# Antibody Fv design against a YcfA-like protein

The target is a YcfA-like protein from Bacillota: MLLGKWDKLIRDILSENKNLRFDDLSKALIKMGYKEYQPKSGGSHYTYRKEKCMPITLPKQQPMNKAYIELVSNAVKQYLETEG

Starting Fv, with heavy chain (HC) and light chain (LC) each numbered sequentially: VH: DVQLQESGPSLVKPSQTLSLTCSVTGDSIDFGFWSWIRKFPGNRLEYMGYVYYQGGTNYNPSLKSRISITRDTSKNQYYLDLNSVTTEDTATYYCANNSFEYWGQGTLVTVSA VL: DIVLTQSPATLSVTPGNSVSLSCRASQSVWIVLHWYQQKSHESPRLLIKYYDILNSGIPSRFSGSGSGTDFTLSINSVETEDFGMYFCQQGSRGRPTFGGGTKLEIK

The two are predicted to dock like this:
């Protein structure tokens, strides 16, 4: 199997790679069909919503806290087991 | 520290409904998907279905007319109902979380007159 | 349904030797292929997820490899606690199926 950018991103998220950035997680959520919503009043937390899925809130921060990587990893697992 | 535990009857008569409960601790069942799997005599595993966010379900098409998976988030429990059972439904029934990382102990259900 | 064929059905090995267990899918499952161990009177234990990712707490002597339809679970230097049943499972398109299993037993 040839690994493209998406395949590598998915595998990095499933492995919970410590070097994942906000932009990596955001791209993955958007590609999986989540819609991104800006924080209100200049806050730092972006909300990602998809029908029939729990909303995910991510701060724009670096380094990315492992707890947020876990949230997105769980979303990837759900996506792969149901849609992928 | 996620734990799942199956409960329900060990003996069910043919034509009746098999009803099982999975009790979950260490995680909320509000999120992800929560599954039922069974193991027949002879080591054959069959995925039955799952329940997910807001009560959505996905069922094995071979069981679709007979299966119902529901949940009660206030009790952190989810349920299997399998209607119109026959002796072919004799199996060990497992509940498992969305990554199949955590499984219950399993409960043997025998369908016999 | 996607059929998973595991071979061999039974594999006899002396502890300390290495083994490979095969799982072949009837059509591509991409990366969504998982491996489980099940010992007598126990629930399945997830070993390898998404064909080559070692699950947390699983010894590094276990590894997975493969591509699309052909997958391998490798156990480097089998230990006595490794004997039991091994199952592969695909999760593509929301309809998981399991292989028939390989029994790993002491030679």
């Amino acid at each position: 199997m040839l690994l493209g950018k998406w395949d590598k991103l998915i595998r990095d998220i499933l492995s919970e790679n410590k070097n994942l950035r906000f932009d990596d997680l955001s791209k993955a959520l958007i590609k999986m069909g989540y819609k991104e919503y800006q924080p209100k009043s200049g806050g730092s937390h972006y909300t990602y919503r998809k029908e029939k899925c729990m909303p995910i809130t991510l701060p724009k921060q670096q380094p990315m806290n492992k707890a947020y990587i876990e949230l997105v990893s769980n979303a990837v697992k759900q996506y792969l087991e149901t849609e992928g | 520290d996620v734990q799942l535990q199956e409960s329900g009857p060990s003996l069910v008569k043919p034509s009746q409904t098999l009803s099982l409960t999975c009790s979950v601790t260490g995680d909320s069942i509000d999120f992800g998907f929560w599954s039922w799997i069974r193991k027949f005599p002879g080591n054959r595993l069959e995925y039955m279905g799952y329940v997910y966010y807001q009560g959505g379900t996905n069922y094995n098409p071979s069981l679709k007319s007979r299966i119902s998976i529901t949940r009660d988030t206030s009790k952190n429990q989810y349920y299997l109902d399998l209607n119109s059972v026959t002796t072919e439904d004799t199996a060990t029934y497992y509940c498992a979380n969305n990554s199949f990382e955590y499984w219950g102990q399993g409960t043997l259900v025998t369908v016999s007159a | 349904d996607i059929v998973l064929t595991q071979s061999p059905a039974t594999l006899s090995v002396t502890p300390g030797n290495s083994v490979s267990l095969s799982c072949r899918a009837s059509q591509s499952v991409w990366i969504v292929l998982h491996w489980y161990q099940q010992k007598s009177h126990e629930s399945p234990r997830l070993l390898i997820k998404y064909y080559d990712i070692l699950n947390s707490g699983i010894p590094s002597r276990f590894s997975g490899s493969g591509s699309g339809t052909d997958f391998t679970l490798s156990i480097n230097s089998v230990e006595t606690e490794d004997f039991g049943m091994y199952f592969c499972q695909q999760g593509s398109r929301g309809r998981p199926t399991f292989g028939g299993g390989t029994k790993l037993e002491i030679k």

All structures and binding outcomes here are computed predictions, not assay measurements.

## CDR-L1, CDR-L3 and CDR-H2

Trial 1 makes LC V32A in the starting design, the first baseline. The valine only grazes target L80 and E81. The variant is predicted to bind worse and is dropped. Alanine makes no steady contact, and LC H34 and LC Y50 lose their hydrogen bonds to target E81, suggesting that the valine helps position them.

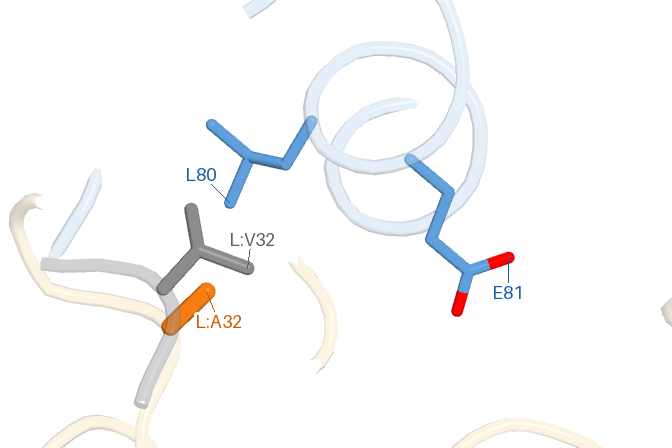
LC V32A near target L80 and E81, with the old side chain gray, the new one orange and target residues blue. Each close-up shows one of several predicted models, with close polar atoms joined by dashes; the text counts only contacts that most of the models share.

Trial 2 combines HC Y53R + LC G91V. The tyrosine rests on target loop residues K52, C53 and M54, while the glycine skims target L80 and E81. The pair is computed to be unfavorable, and the baseline stands. The model finds no reliable binding arrangement. Arginine could be repelled by target K52, or valine could crowd a tight space.

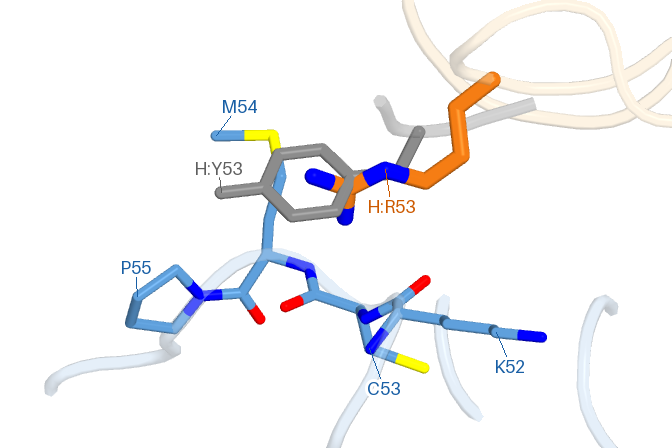
HC Y53R beside target K52, C53, M54 and P55.

Trial 3, HC Y52L, replaces a tyrosine lying against target K52. The variant is a better predicted binder and becomes the baseline. Leucine only brushes target K52 and Q78, and LC Y51 stops packing against target R11, so the contacts do not explain the gain.

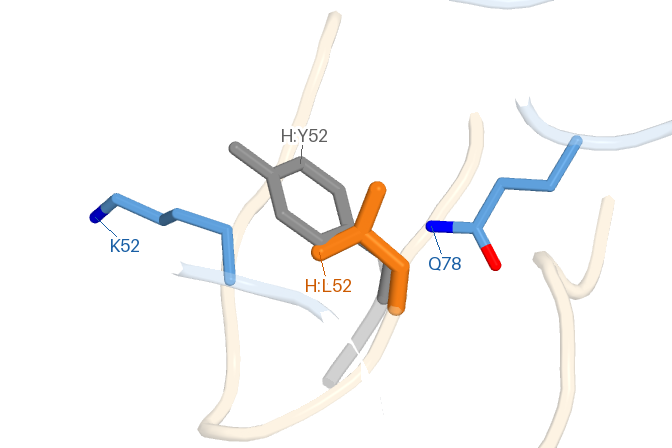
HC Y52L near target K52 and Q78.

## CDR-H1, CDR-H3 and the helix around target Q78

Trial 4 introduces HC F100H + LC V32H + LC I53Q. The phenylalanine has no steady target contact, the valine grazes target L80 and E81, and the isoleucine lies on target L14. This design is far less likely to bind, by the model, and is discarded. Its placement on the target is uncertain. All three mutations make hydrophobic positions polar, but their effects cannot be separated.

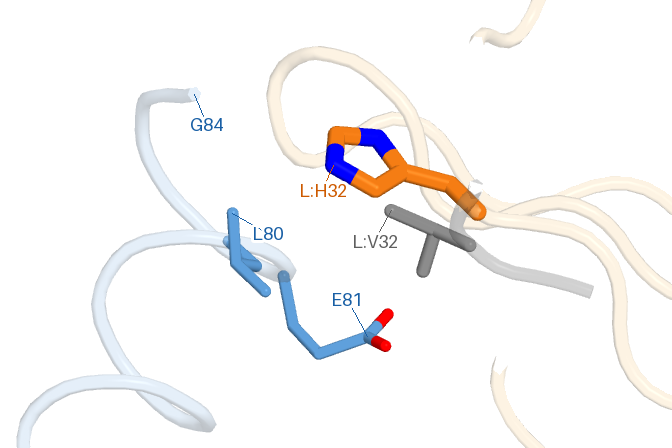
LC V32H near target L80, E81 and G84.

In trial 5, HC F33L removes a ring spanning target Q78, E81 and T82. Predicted binding worsens, so the baseline keeps phenylalanine. Leucine reaches only target T82, which HC Y50 no longer packs against. Reduced coverage of the helix may be the cost in this setting.

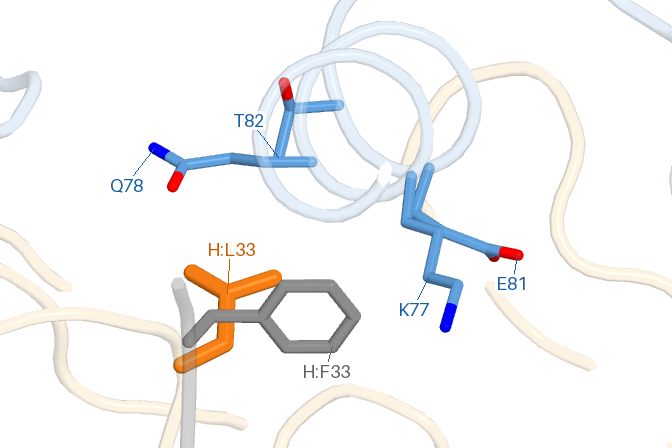
HC F33L beside target K77, Q78, E81 and T82.

Trial 6, HC N98Q, lengthens a side chain in marginal contact with target N74, K77 and Q78. Predicted binding is essentially unchanged, and the mutation is not kept. Glutamine hydrogen-bonds to the backbone of target N74 and leans on Q78, but these added contacts bring no evident benefit.

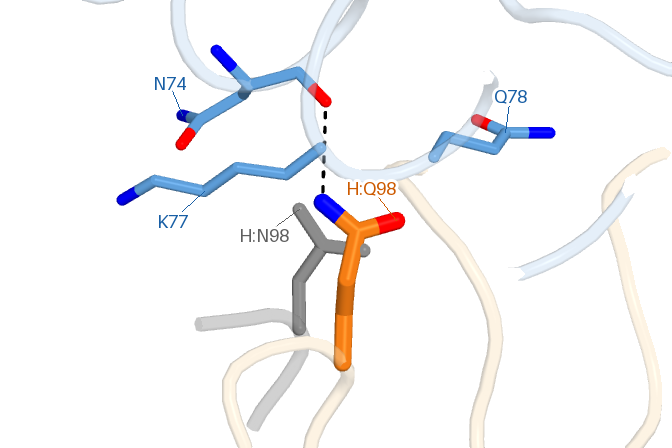
HC N98Q near target N74, K77 and Q78.

Trial 7 pairs HC G32F + HC S99G. The glycine hardly reaches target Q78, and the serine sits against target K77. The design is predicted to bind better, and both mutations enter the baseline. The new ring covers target L71, N74, A75 and Q78, while HC G99 keeps only slight contact with K77. Burying this partly hydrophobic patch is a plausible reason, although neither mutation is tested alone.

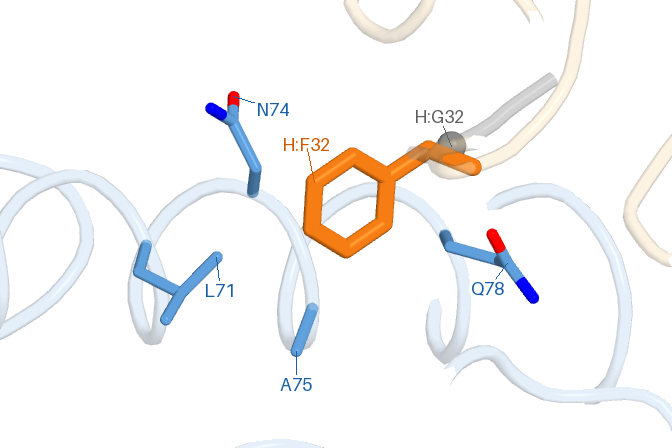
HC G32F beside target L71, N74, A75 and Q78.

## The target's K52 loop, R11 helix and C-terminal end

Trial 8 makes HC L52V + HC Y53M + LC I31V. The leucine brushes target K52 and Q78, the tyrosine covers target K52, C53 and M54, and the isoleucine grazes target I10, R11, L14 and L80. The result is a poorer predicted binder and is set aside. Methionine retains target C53 and M54, but neither HC position still reaches K52, and LC V31 has no steady contact. Smaller side chains may leave the interface underfilled.

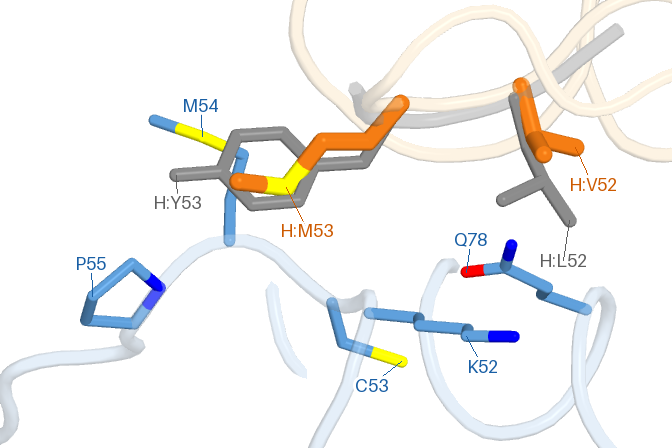
HC Y53M and HC L52V near target K52, C53, M54, P55 and Q78.

Trial 9 applies LC K49F + LC D52Y + LC I53S. The framework lysine is near the like-charged target K77, the aspartate forms a salt bridge with target R11, and the isoleucine contacts target R11 and L14. The combination is computed to be strongly unfavorable and is rejected. No dependable complex emerges. Losing the salt bridge and hydrophobic packing may outweigh any relief of charge repulsion.

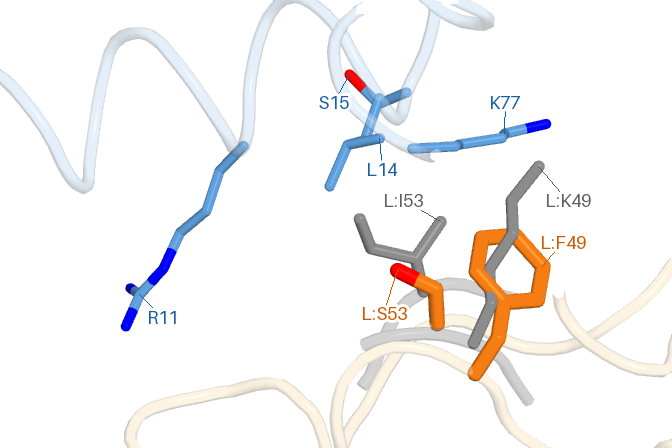
LC I53S and LC K49F near target R11, L14, S15 and K77.

Trial 10 combines HC F33L + HC G56Y + LC R93K. The phenylalanine spans target Q78, E81 and T82, the glycine has no steady contact, and the arginine skims target G84. The model rates this design more likely to bind, and it becomes the baseline. HC Y56 now lies on target K52, HC L33 on Q78, and LC K93 lightly touches E81 through G84. HC F32, HC Y53 and HC F100 add contacts with target M54, P55 and E81, respectively. Broader loop coverage may explain the gain. HC F33L was unfavorable alone in an earlier baseline, so it may be merely tolerated here or depend on the other changes.

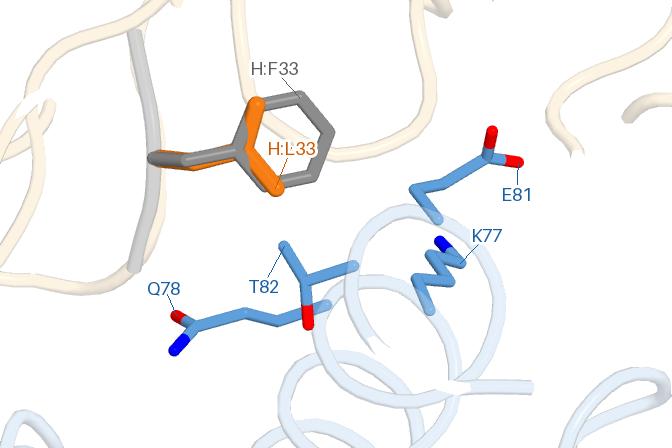
HC F33L beside target K77, Q78, E81 and T82.

Trial 11, LC G94N, alters a residue whose backbone hydrogen-bonds to that of target E81. The variant is predicted to bind about as well, and glycine stays. The backbone bond survives and asparagine adds contact with target T82, but LC Y50 loses its hydrogen bond to E81. These changes may cancel.

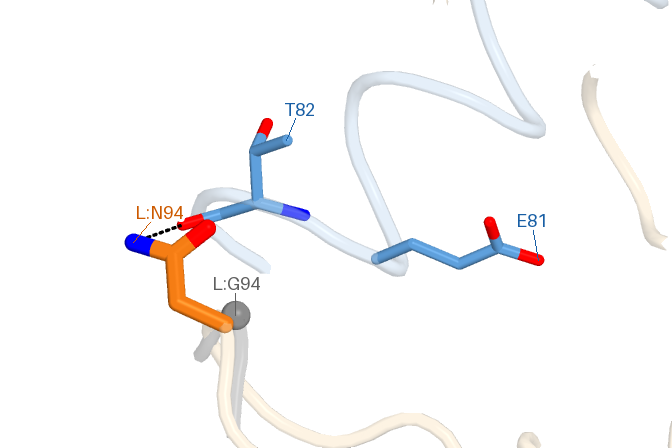
LC G94N near target E81 and T82.

## The heavy-chain contacts around target M54 and N74

In trial 12, HC F32H replaces the ring touching target M54, L71, N74, A75 and Q78. The mutation is computed to be unfavorable and is not adopted. Histidine retains only target N74, and HC L33 loses Q78. A smaller, more polar ring probably fits this patch less well.

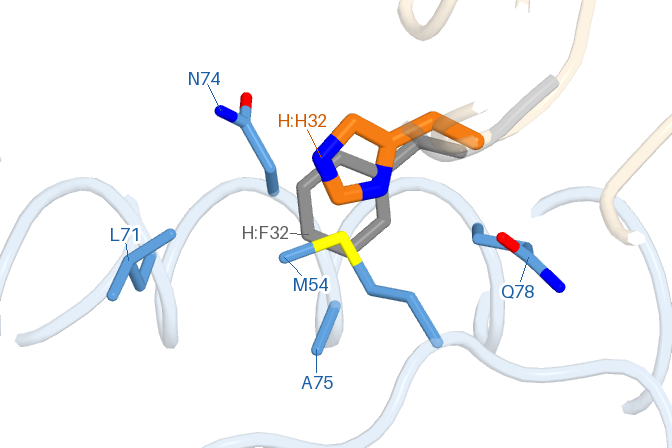
HC F32H beside target M54, L71, N74, A75 and Q78.

Trial 13 makes HC Y53V + HC Y56G + LC I53D. HC Y53 covers target K52 through P55, HC Y56 lies on target K52, and the isoleucine contacts target L14. This is a much poorer predicted binder, so the baseline holds. Neither HC replacement makes steady contact, and the aspartate only grazes target S15. HC Q54 picks up target K52, apparently too little to offset the packing lost on both flanks.

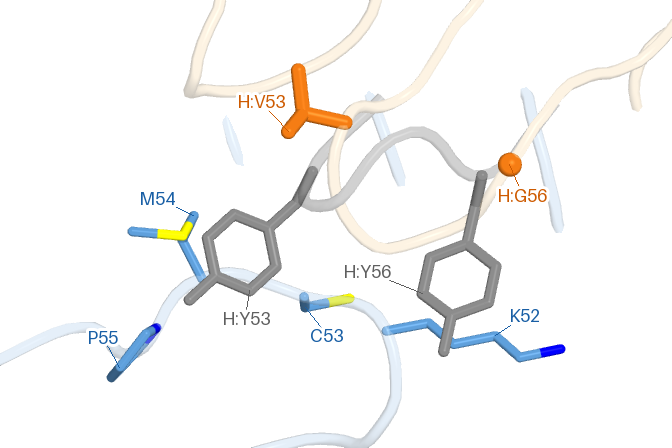
HC Y53V and HC Y56G near target K52, C53, M54 and P55.

Trial 14 pairs HC N98Q + HC F100L. In this baseline the asparagine hydrogen-bonds to the backbone of target N74, and the phenylalanine rests on target E81. The design is predicted to bind worse and is dropped. Glutamine keeps the bond and adds target K77 and Q78, but leucine makes no steady contact, and LC H34 loses its bond to E81. Because HC N98Q was neutral earlier, HC F100L is the likelier cause.

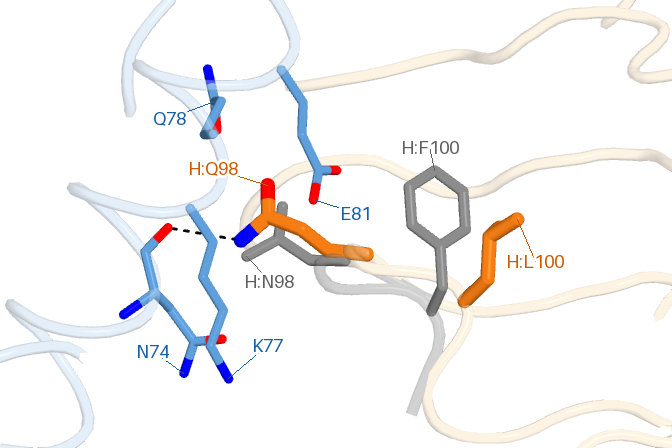
HC N98Q and HC F100L near target N74, K77, Q78 and E81.

Trial 15 introduces HC D30Y + HC F32L + LC I53V. The aspartate grazes target M54, the phenylalanine bridges target M54 and the helix around N74, and the isoleucine lies on target L14. By the model, binding becomes far less likely, and none is kept. Leucine holds only target N74, the other two replacements make no steady contact, and the bond from LC H34 to target E81 disappears. Several losses probably accumulate.

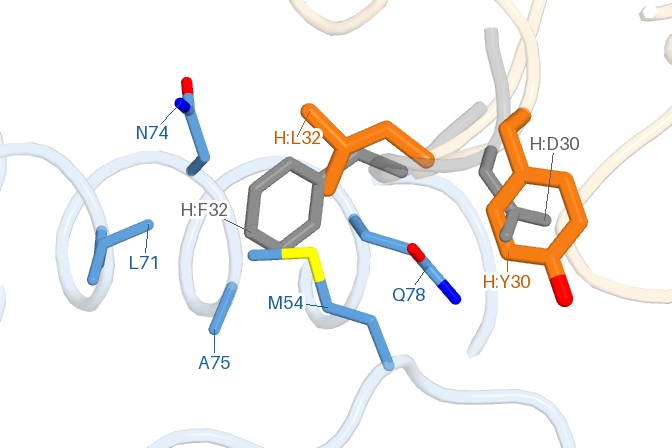
HC F32L and HC D30Y near target M54, L71, N74, A75 and Q78.

Trial 16 makes HC F32L alone, removing the same bridging ring. The variant is a poorer predicted binder, and the baseline remains. Leucine again contacts only target N74, and HC L33 loses Q78. Hydrophobicity alone therefore seems insufficient without the ring's size and shape. The loss is smaller than in trial 15, suggesting that HC D30Y, LC I53V or both added to that penalty.

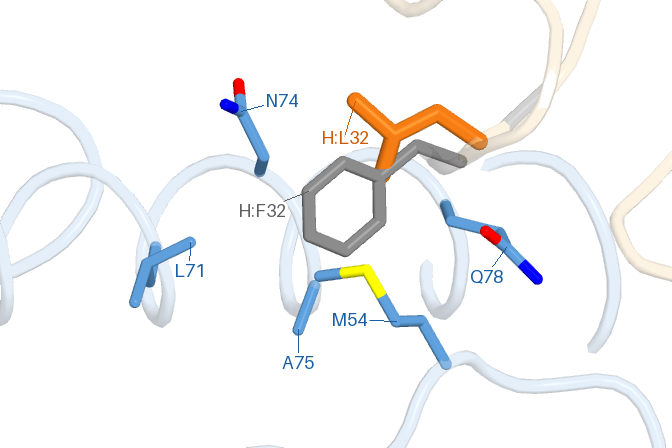
HC F32L beside target M54, L71, N74, A75 and Q78.

## The overall interface

The best design comes from trial 10 and carries HC G32F + HC F33L + HC Y52L + HC G56Y + HC S99G + LC R93K. It is predicted to bind far better than the start, with a confidently modelled interface.

Final sequence: VH: DVQLQESGPSLVKPSQTLSLTCSVTGDSIDFFLWSWIRKFPGNRLEYMGYVLYQGYTNYNPSLKSRISITRDTSKNQYYLDLNSVTTEDTATYYCANNGFEYWGQGTLVTVSA VL: DIVLTQSPATLSVTPGNSVSLSCRASQSVWIVLHWYQQKSHESPRLLIKYYDILNSGIPSRFSGSGSGTDFTLSINSVETEDFGMYFCQQGSKGRPTFGGGTKLEIK

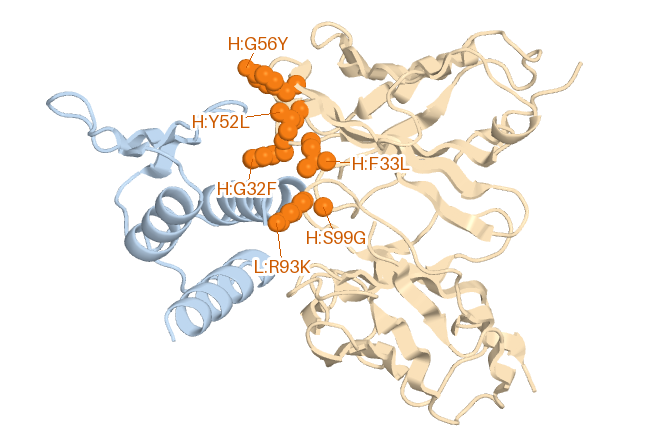
The final complex, with the target pale blue, the binder pale orange and side chains that differ from the start as orange spheres.

The predictions favor a large hydrophobic ring at HC 32, bridging target M54 and the L71, N74, A75 and Q78 patch. Both histidine and leucine are poorer there. They also favor aromatic coverage of the target K52–P55 loop by HC Y53 and HC Y56, though that evidence comes from combined mutations. At HC 52, leucine is preferred to tyrosine.

Target E81 appears to need hydrogen-bond partners, supplied by LC H34, LC Y50 and the LC G94 backbone, with HC F100 packed alongside and valine retained at LC 32. On the other flank, the favored design keeps the LC D52 salt bridge to target R11, hydrophobic LC I53 on target L14, and LC W30 across target W6, D7, I10 and L80. HC E101 pairs with target K77.

The predictions argue against shrinking these packing residues or making several of them polar at once. Extra contacts from longer polar side chains at HC 98 or LC 94 offer no computed advantage.